# Which substitutions suit an antibody against a fly acyl-CoA binding protein?

The surface this antibody Fv covers is built from helices and loops, with exposed leucines and aromatic rings set among lysines and aspartates. It belongs to acyl-CoA binding protein 3, isoform A, from Cyclorrhapha.

Target sequence: MVSFEEATELANKFTKKPTDAEFLEFYGLFKQATVGDVNIEKPGALALKDKAKYEAWSSNKGLSKEAAKEAYVKVYEKYAPKYA

Starting antibody: VH: QVQLVQSGAEVKKPGASVKVSCKASGYTSTDYPIHWVRQAPGQGLEWMGFILPKDGDTKYAPRLQDRVTMTRDTSTSTVYMELSSLRSEDTAVYYCARDMGVNDNGFYWGQGTTVTVSS VL: DVVMTQSPLSLPVTLGQPASISCKSSQSLVDFDGDTILNWFQQRPGQSPRRLIYEGSNRDSGVPDRFSGSGSGTDFTLKISRVEAEDVGVYYCMQDLHEPNTFGQGTRLEIK

Predicted starting complex, target first:
Amino acid sequence: MVSFEEATELANKFTKKPTDAEFLEFYGLFKQATVGDVNIEKPGALALKDKAKYEAWSSNKGLSKEAAKEAYVKVYEKYAPKYA
Amino acid sequence: QVQLVQSGAEVKKPGASVKVSCKASGYTSTDYPIHWVRQAPGQGLEWMGFILPKDGDTKYAPRLQDRVTMTRDTSTSTVYMELSSLRSEDTAVYYCARDMGVNDNGFYWGQGTTVTVSS
Amino acid sequence: DVVMTQSPLSLPVTLGQPASISCKSSQSLVDFDGDTILNWFQQRPGQSPRRLIYEGSNRDSGVPDRFSGSGSGTDFTLKISRVEAEDVGVYYCMQDLHEPNTFGQGTRLEIK
């Protein structure tokens, strides 16, 4: 099992680009793992891209940073066969 | 490859309506907003609004919101912009454009549709 | 609405010389991840616009490396290191963070 730090490096080197939904699975856990619980106000309806990122991050609220790192590694392992 | 192909040129009289189509190909058309932008002769670009083809949600520029309607047909991957109560100042080239997503950063324009409003 | 102000509006340039176009926004274009959500478009005579730069400084696919974008916050610059004949057209900045998305007035680049 790769470390969180290794998983982030390897995901950045995927040979094919993940879908937006798949990207947001990584993104939400990455923010929870590195920052913790969402710490910004919900973006307005007009900021569509920021809203998607916010929702992905906030859906992980309550996970410890360590639990989020472990979950990130599992998401990496889920998608590595498709994209590595 | 991503393509947006628009309907052909229109000539209209004041007071009429025009409906311009924009057919998407090369991607899953329901996943990305489509903007409509117009350009009057010799002028800059003016944003008119957008539609989210997945659910049909729209947002319109305040100056146009009582005259513009955007719709979609997901089965044909086509969005439409209809502008009613046409005036001579609505003479312009009308563009559709696909916005980028959170990971897919492409931004693509249709070829433009000339609408001429004259008496 | 976020106002995007370009300068100059007309830019005559000698072939082979550098060009610089300024764009200022009335609000910050930095999102909560620190990314700059500003695009530069080129519109050649008679054509649809084409994106050159996204997120302030990233060149789009197929854009020559003589084009570069810089700046952050509210002040942005598009530079062409050596202007070529094919660069004639109108250049627009566009913010894509706040809705409605808004364009600068355009900068018309000409060879003098």

All structures and binding outcomes here are computed, not measured. Numbering runs sequentially along each chain. Antibody residues are marked heavy or light, and unmarked residues are the target's. Each mutant is compared with its parent, the best design up to that point.

## 1. Heavy P33→L and F50→Y

Both original residues rest against target L48. How are heavy P33→L and F50→Y predicted to affect complex formation?

Result: Formation is predicted to be favoured, and this mutant becomes the parent. Heavy L33 still meets L48, heavy Y50 has no steady partner, and heavy K59 leaves L46. Leucine may fit this hydrophobic patch better than proline, though neither substitution is tested alone.

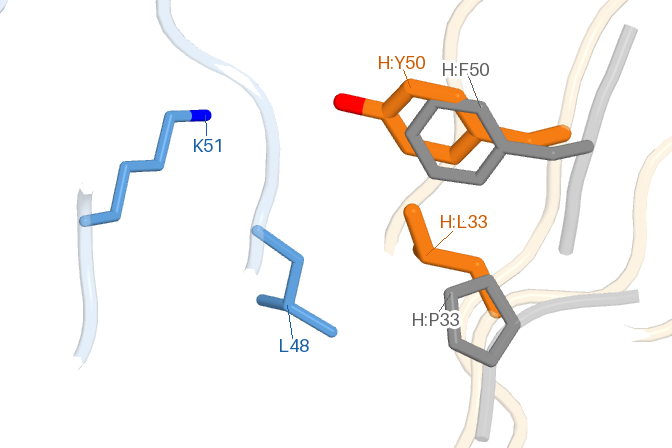
Heavy P33→L and F50→Y near L48 and K51, with old side chains gray, new ones orange and target residues blue. Dashes in these pictures mark polar contacts in a single prediction; the description keeps to bonds found in a majority of the models.

## 2. Light D31→Y

Light D31 forms a salt bridge with K53 while lying against the like-charged D50. Is light D31→Y better, worse or a tie?

Result: Far worse in prediction. No reliable binding position emerges, so new contacts cannot be assigned. A tyrosine ring may be too bulky for this spot.

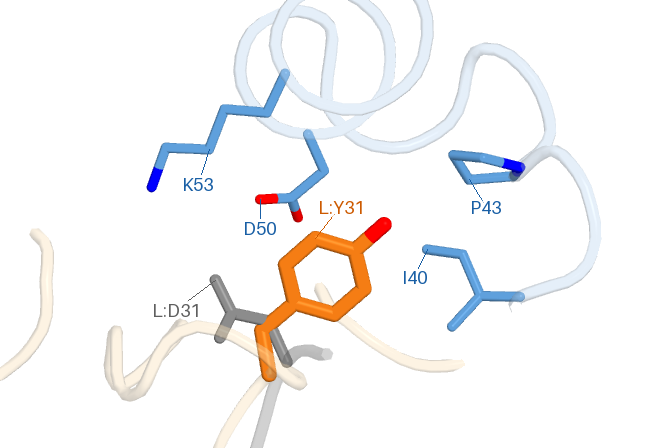
Light D31→Y beside target I40, P43, D50 and K53.

## 3. Heavy Y50→E and N103→I, light E55→Q

Heavy Y50 has no steady contact, and light E55 pairs with K49. Heavy N103 hydrogen-bonds to K17, P18 and D20 and touches F23. What is the binding outcome of these substitutions?

Result: A predicted reduction. Heavy E50 reaches L46, but heavy I103 loses the bonds to K17 and P18, and the light chain loses salt bridges at positions 55 and 31. These polar losses probably outweigh the added packing.

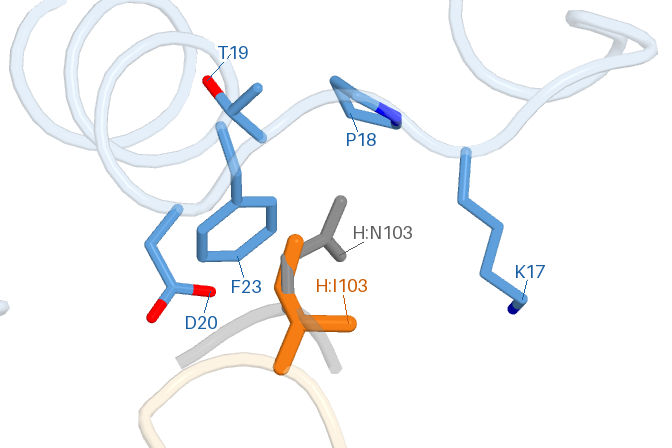
Heavy N103→I beside target K17, P18, D20 and F23.

## 4. Heavy V102→Q and N103→V

Heavy V102 lies against D20, F23 and L24, while heavy N103 bonds to K17, P18 and D20. Is complex formation favoured or disfavoured by heavy V102→Q with N103→V?

Result: Strongly disfavoured, as modelled. Heavy Q102 touches D20, L24 and K53, and heavy V103 touches K17 and F23, but neither keeps a hydrogen bond. The heavy CDR3 loop may therefore be poorly anchored.

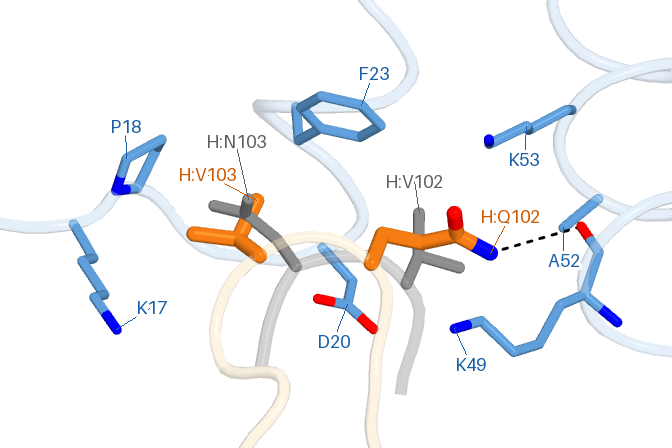
Heavy V102→Q and N103→V among target K17, D20, F23 and K53.

## 5. Light N101→G

Light N101, in CDR3, makes no lasting contact with the target. Does light N101→G reduce affinity?

Result: No, predicted affinity increases, and the substitution is carried forward. The glycine only grazes L46, but heavy L33 and W47 now reach that leucine and heavy Y50 reaches A45, although light D31 loses its salt bridge to K53. Removing the side chain plausibly lets the target loop settle between the chains.

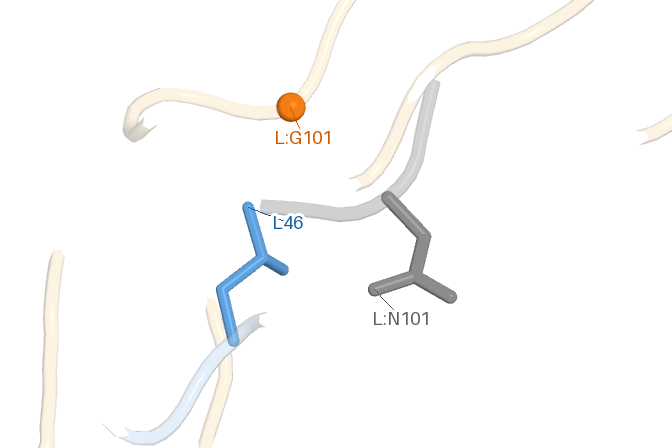
Light N101→G next to target L46.

## 6. Light F32→E

Light F32 nestles against I40, D50, K53 and W57. What is the expected effect of light F32→E on binding?

Result: It is expected to diminish binding sharply, and no dependable complex is predicted. Glutamate likely fails both by giving up the ring's packing and by bringing negative charge near D50.

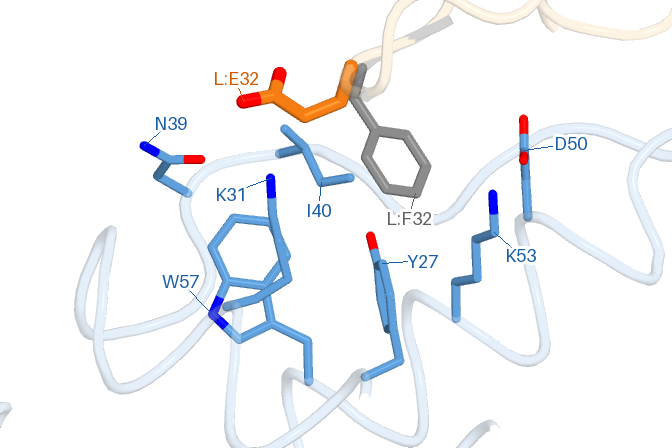
Light F32→E among target I40, D50, K53 and W57.

## 7. Heavy L33→F, light D96→K

Heavy L33 touches A45, L46 and L48, and light D96 touches L46. What do heavy L33→F and light D96→K do to complex formation?

Result: Formation is predicted to be disfavoured. Light K96 still meets L46, but heavy F33 does not, and heavy Y50 leaves A45. The ring may fit the loop less well, or the added positive charge may suit this lysine-rich surface poorly.

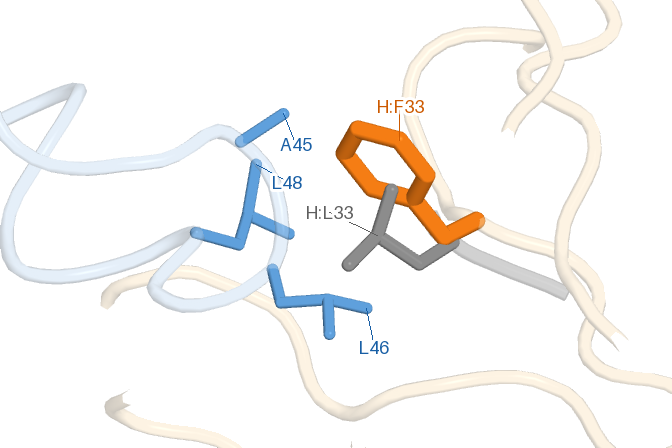
Heavy L33→F beside target A45, L46 and L48.

## 8. Heavy L33→Y, light D33→E

Heavy L33 spans A45, L46 and L48. Light D33 hydrogen-bonds to Y27 and forms salt bridges with K31 and K53. Is this mutant better, worse or a tie?

Result: Much worse, by prediction. Light E33 preserves the aspartate's contacts, while heavy Y33 keeps only L48. Light D35 loses its salt bridge, and light E99 its bond to L46. Either larger side chain could be nudging its neighbours out of place.

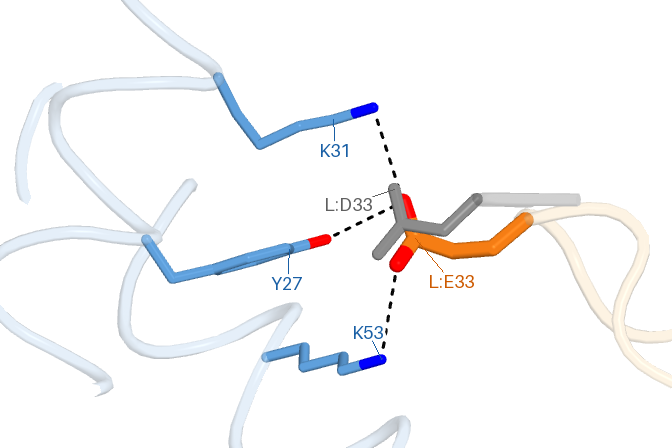
Light D33→E with target Y27, K31 and K53.

## 9. Heavy V102→Q

Heavy V102 sits against D20, F23 and L24. What is the binding outcome of heavy V102→Q alone?

Result: No meaningful shift is predicted, so the parent stays. Glutamine keeps only D20, but gains elsewhere, including heavy L52 against A45, may compensate. This suggests that mutant 4 suffers from heavy N103→V or from the combination, although its parent differs.

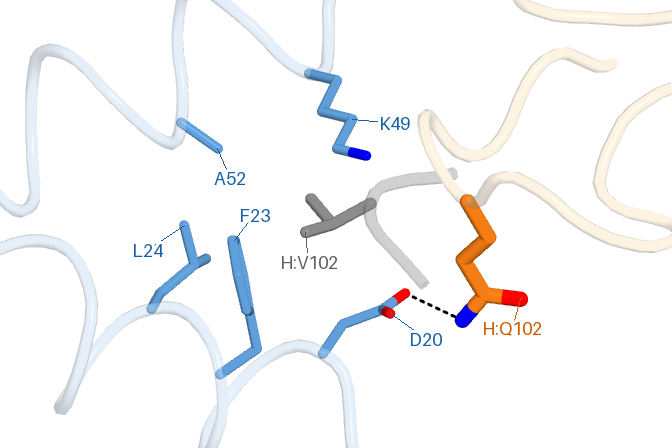
Heavy V102→Q near target D20, F23 and L24.

## 10. Heavy N103→F, light D31→R and H98→F

Heavy N103 bonds to K17, P18 and D20, light D31 lies against D50, and light H98 skims L46. Do these substitutions favour or disfavour complex formation?

Result: It is predicted to be heavily disfavoured, with no trustworthy placement of the antibody. A large residue at light 31 may crowd the interface, as suspected for tyrosine, but the substitutions cannot be separated.

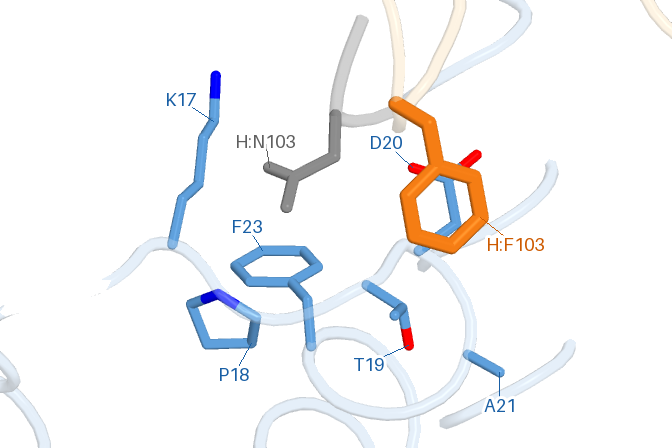
Heavy N103→F, overlaid on the parent's pose, near target K17, P18, D20 and F23.

## 11. Heavy D31→T, light D35→E and L97→G

Light D35 forms a salt bridge with K53. Heavy D31 only brushes L48, as light L97 does A47 and D50. Do these substitutions reduce affinity?

Result: Yes, computed affinity falls steeply. Light E35 scarcely reaches K53, the other two positions stay peripheral, and light D96 leaves L46. The lost salt bridge may contribute, and new contacts from heavy V102 to D20 and K49 apparently cannot compensate.

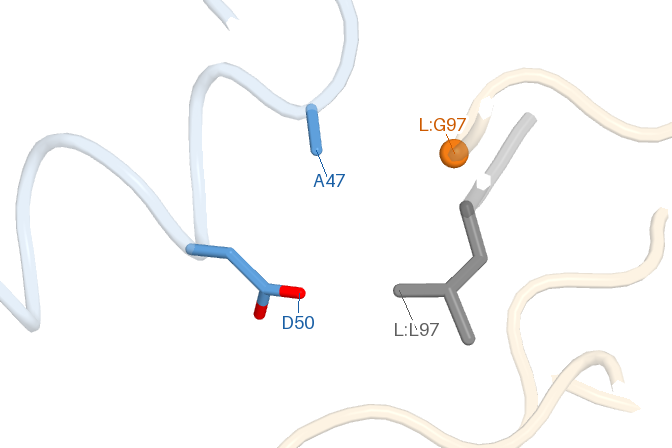
Light L97→G beside target A47 and D50.

## 12. Heavy Y50→I, light D33→Q and P100→Y

Heavy Y50 covers A45 and L46, light D33 engages Y27, K31 and K53, and light P100 grazes L46. What effect on binding is expected from this mutant?

Result: Binding is expected to drop greatly, and the arrangement of the complex is uncertain. Neutralising an aspartate between two lysines is one plausible cause, and crowding around L46 is another.

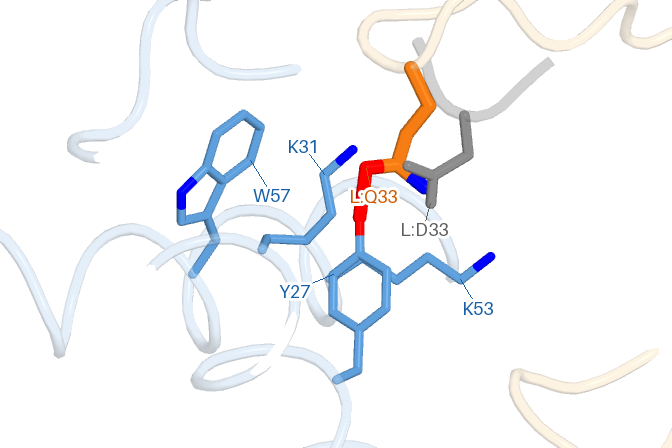
Light D33→Q with target Y27, K31, K53 and W57.

## 13. Light E99→Q

Light E99 hydrogen-bonds to the backbone of A45 and L46 and leans on L46. How does light E99→Q affect complex formation?

Result: Formation is predicted to be strongly disfavoured. Glutamine touches L48 and bonds to L46 only backbone to backbone. Heavy L33 and W47 lose L46, and heavy Y50 loses A45, although heavy CDR3 gains contacts. The carboxylate probably holds the target loop where the heavy chain can enclose it.

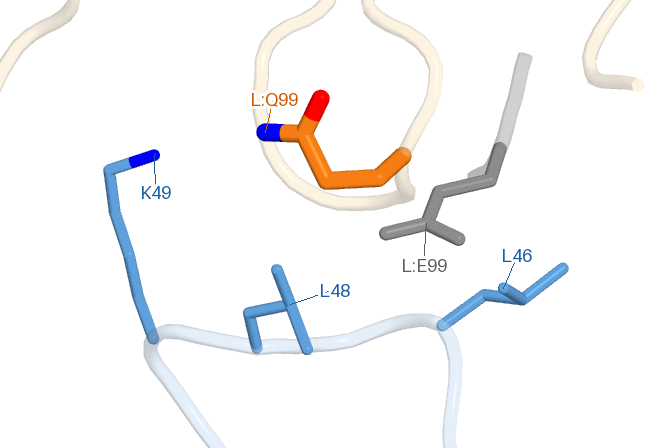
Light E99→Q near target L46, L48 and K49, with the parent overlaid on the mutant's pose.

## 14. Heavy Y50→D, light F32→L and D33→N

Heavy Y50 meets A45 and L46. Light F32 contacts I40, D50, K53 and W57, and light D33 holds Y27, K31 and K53. Is this mutant better, worse or a tie?

Result: Far worse as computed, with no convincing bound structure. The substitutions remove two aromatic rings and a salt-bridging charge, and any of these losses could be responsible.

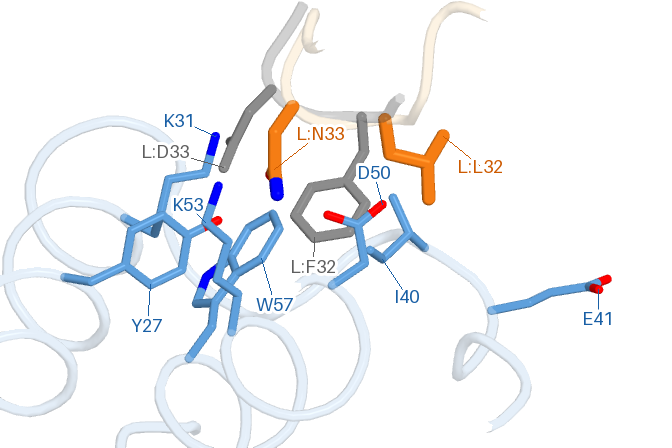
Light F32→L and D33→N, overlaid on the parent's pose, near target Y27, K31, I40, K53 and W57.

## 15. Heavy Y50→F, D99→S and N103→M

Heavy Y50 rests on A45 and L46, heavy D99 brushes L46, and heavy N103 bonds to K17, P18 and D20. What is the binding outcome of these substitutions?

Result: A predicted improvement, and all three pass into the parent. Heavy F50 keeps the tyrosine's contacts, and heavy S99 only skims L48. Heavy M103 retains the backbone bonds to K17 and D20 and trades the P18 bond for packing against P18 and F23. Its flexible, unbranched side chain may suit that patch, though the gain belongs to the set.

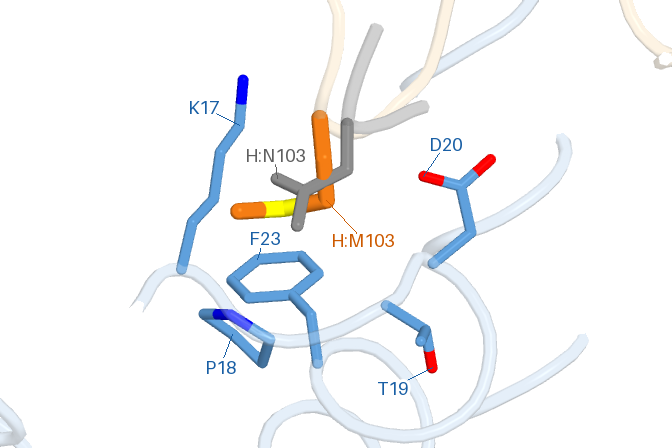
Heavy N103→M beside target K17, P18, D20 and F23.

## 16. Heavy V102→I and M103→F, light F32→D

Heavy V102 and M103 cover the patch around D20 and F23, while light F32 meets I40, D50, K53 and W57. Is complex formation favoured or disfavoured in this mutant?

Result: Greatly disfavoured in the prediction, and the antibody shifts position. Light D32 finds no steady partner, heavy I102 moves against K49 and A52, and heavy F103 leaves K17 and P18. Losing the light-chain ring probably contributes, given mutant 6.

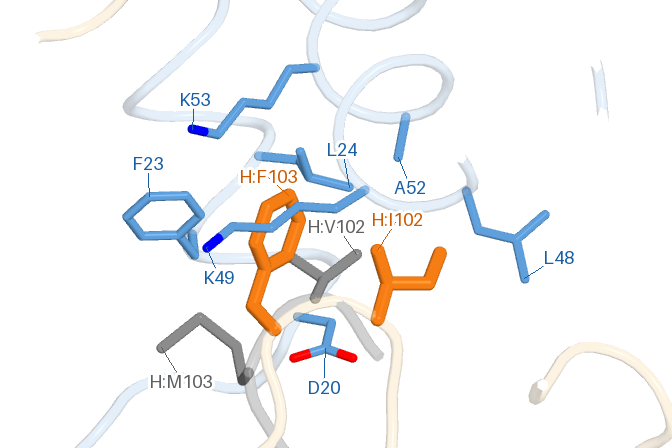
Heavy V102→I and M103→F among target D20, F23, L24, K49, A52 and K53.

## 17. Heavy L33→P and F50→R, light F32→D

Heavy L33 and F50 together cover A45, L46 and L48, and light F32 occupies the site by I40 and W57. Do these substitutions reduce affinity?

Result: Yes, predicted affinity drops sharply, and the antibody cannot be placed reliably. Hydrophobic packing is probably lost at two sites at once.

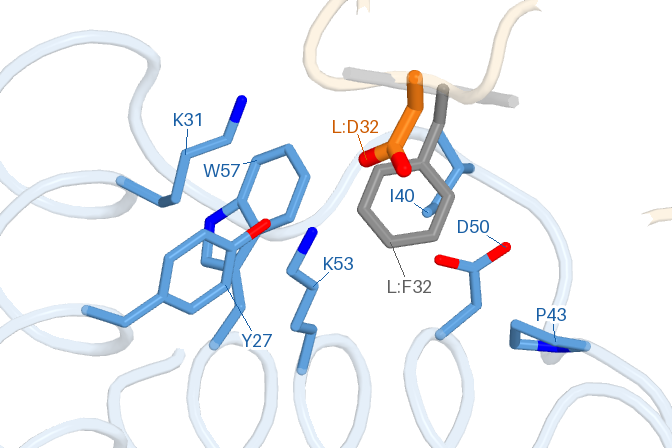
Light F32→D among target I40, D50, K53 and W57.

## 18. Heavy H35→F, light D35→Y and D96→V

Heavy H35 grazes L46, light D96 rests against it, and light D35 pairs with K53. What is the expected effect of these substitutions?

Result: They are expected to have essentially no effect, so the parent stays. Heavy F35 and light V96 both contact L46, while light Y35 hardly reaches K53. Better hydrophobic packing may offset the lost salt bridge.

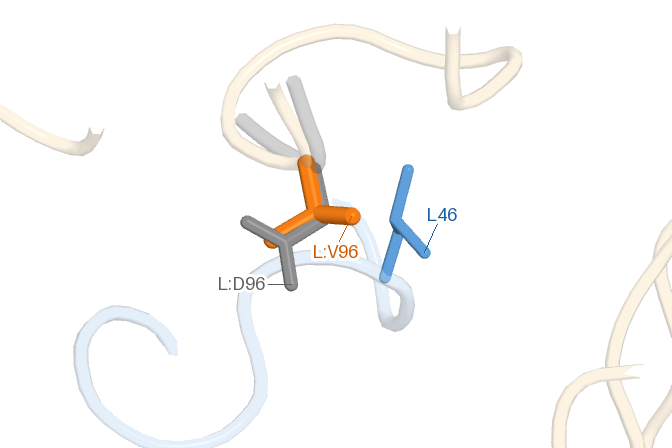
Light D96→V next to target L46.

## Which design ranks highest?

Mutant 15 is the overall best, with a confidently modelled interface and far better predicted binding than the start. It carries heavy P33→L, D99→S and N103→M with light N101→G, and heavy 50 is back to its original phenylalanine.

Final antibody: VH: QVQLVQSGAEVKKPGASVKVSCKASGYTSTDYLIHWVRQAPGQGLEWMGFILPKDGDTKYAPRLQDRVTMTRDTSTSTVYMELSSLRSEDTAVYYCARSMGVMDNGFYWGQGTTVTVSS VL: DVVMTQSPLSLPVTLGQPASISCKSSQSLVDFDGDTILNWFQQRPGQSPRRLIYEGSNRDSGVPDRFSGSGSGTDFTLKISRVEAEDVGVYYCMQDLHEPGTFGQGTRLEIK

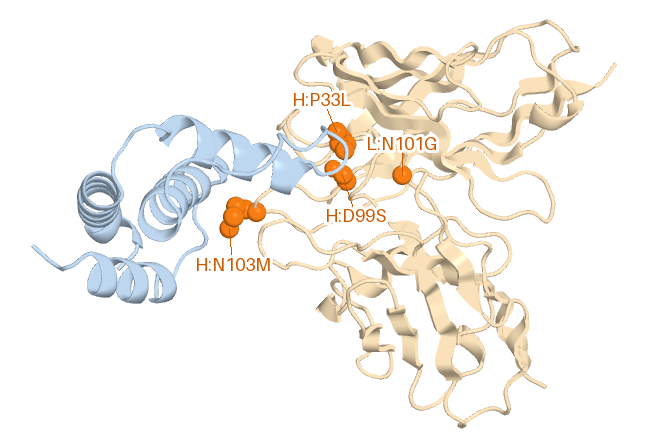
The final complex, with the target pale blue, the antibody pale orange and side chains that differ from the start as orange spheres.

## What does this target want from a binder?

The predictions favour a hydrophobic cradle for target A45, L46 and L48, made of leucine at heavy 33 and aromatic rings at heavy 47 and 50. Glycine at light 101 appears to leave room for this loop, while glutamate at light 99 holds its backbone.

They also favour phenylalanine at light 32 against I40 and W57, and aspartate at light 33 facing Y27, K31 and K53, although the latter is only varied alongside other substitutions. Light D35 adds a salt bridge that seems exchangeable for packing elsewhere. Around D20 and F23, the preferred design combines backbone hydrogen bonds with a flexible methionine at heavy 103, while heavy 102 accepts valine or glutamine.

The clearest things to avoid are an acid at light 32, tyrosine at light 31 and glutamine at light 99. Aromatic rings at heavy 33, and β-branched or aromatic residues at heavy 103, also accompany weaker predicted binding, but that evidence comes only from combined substitutions.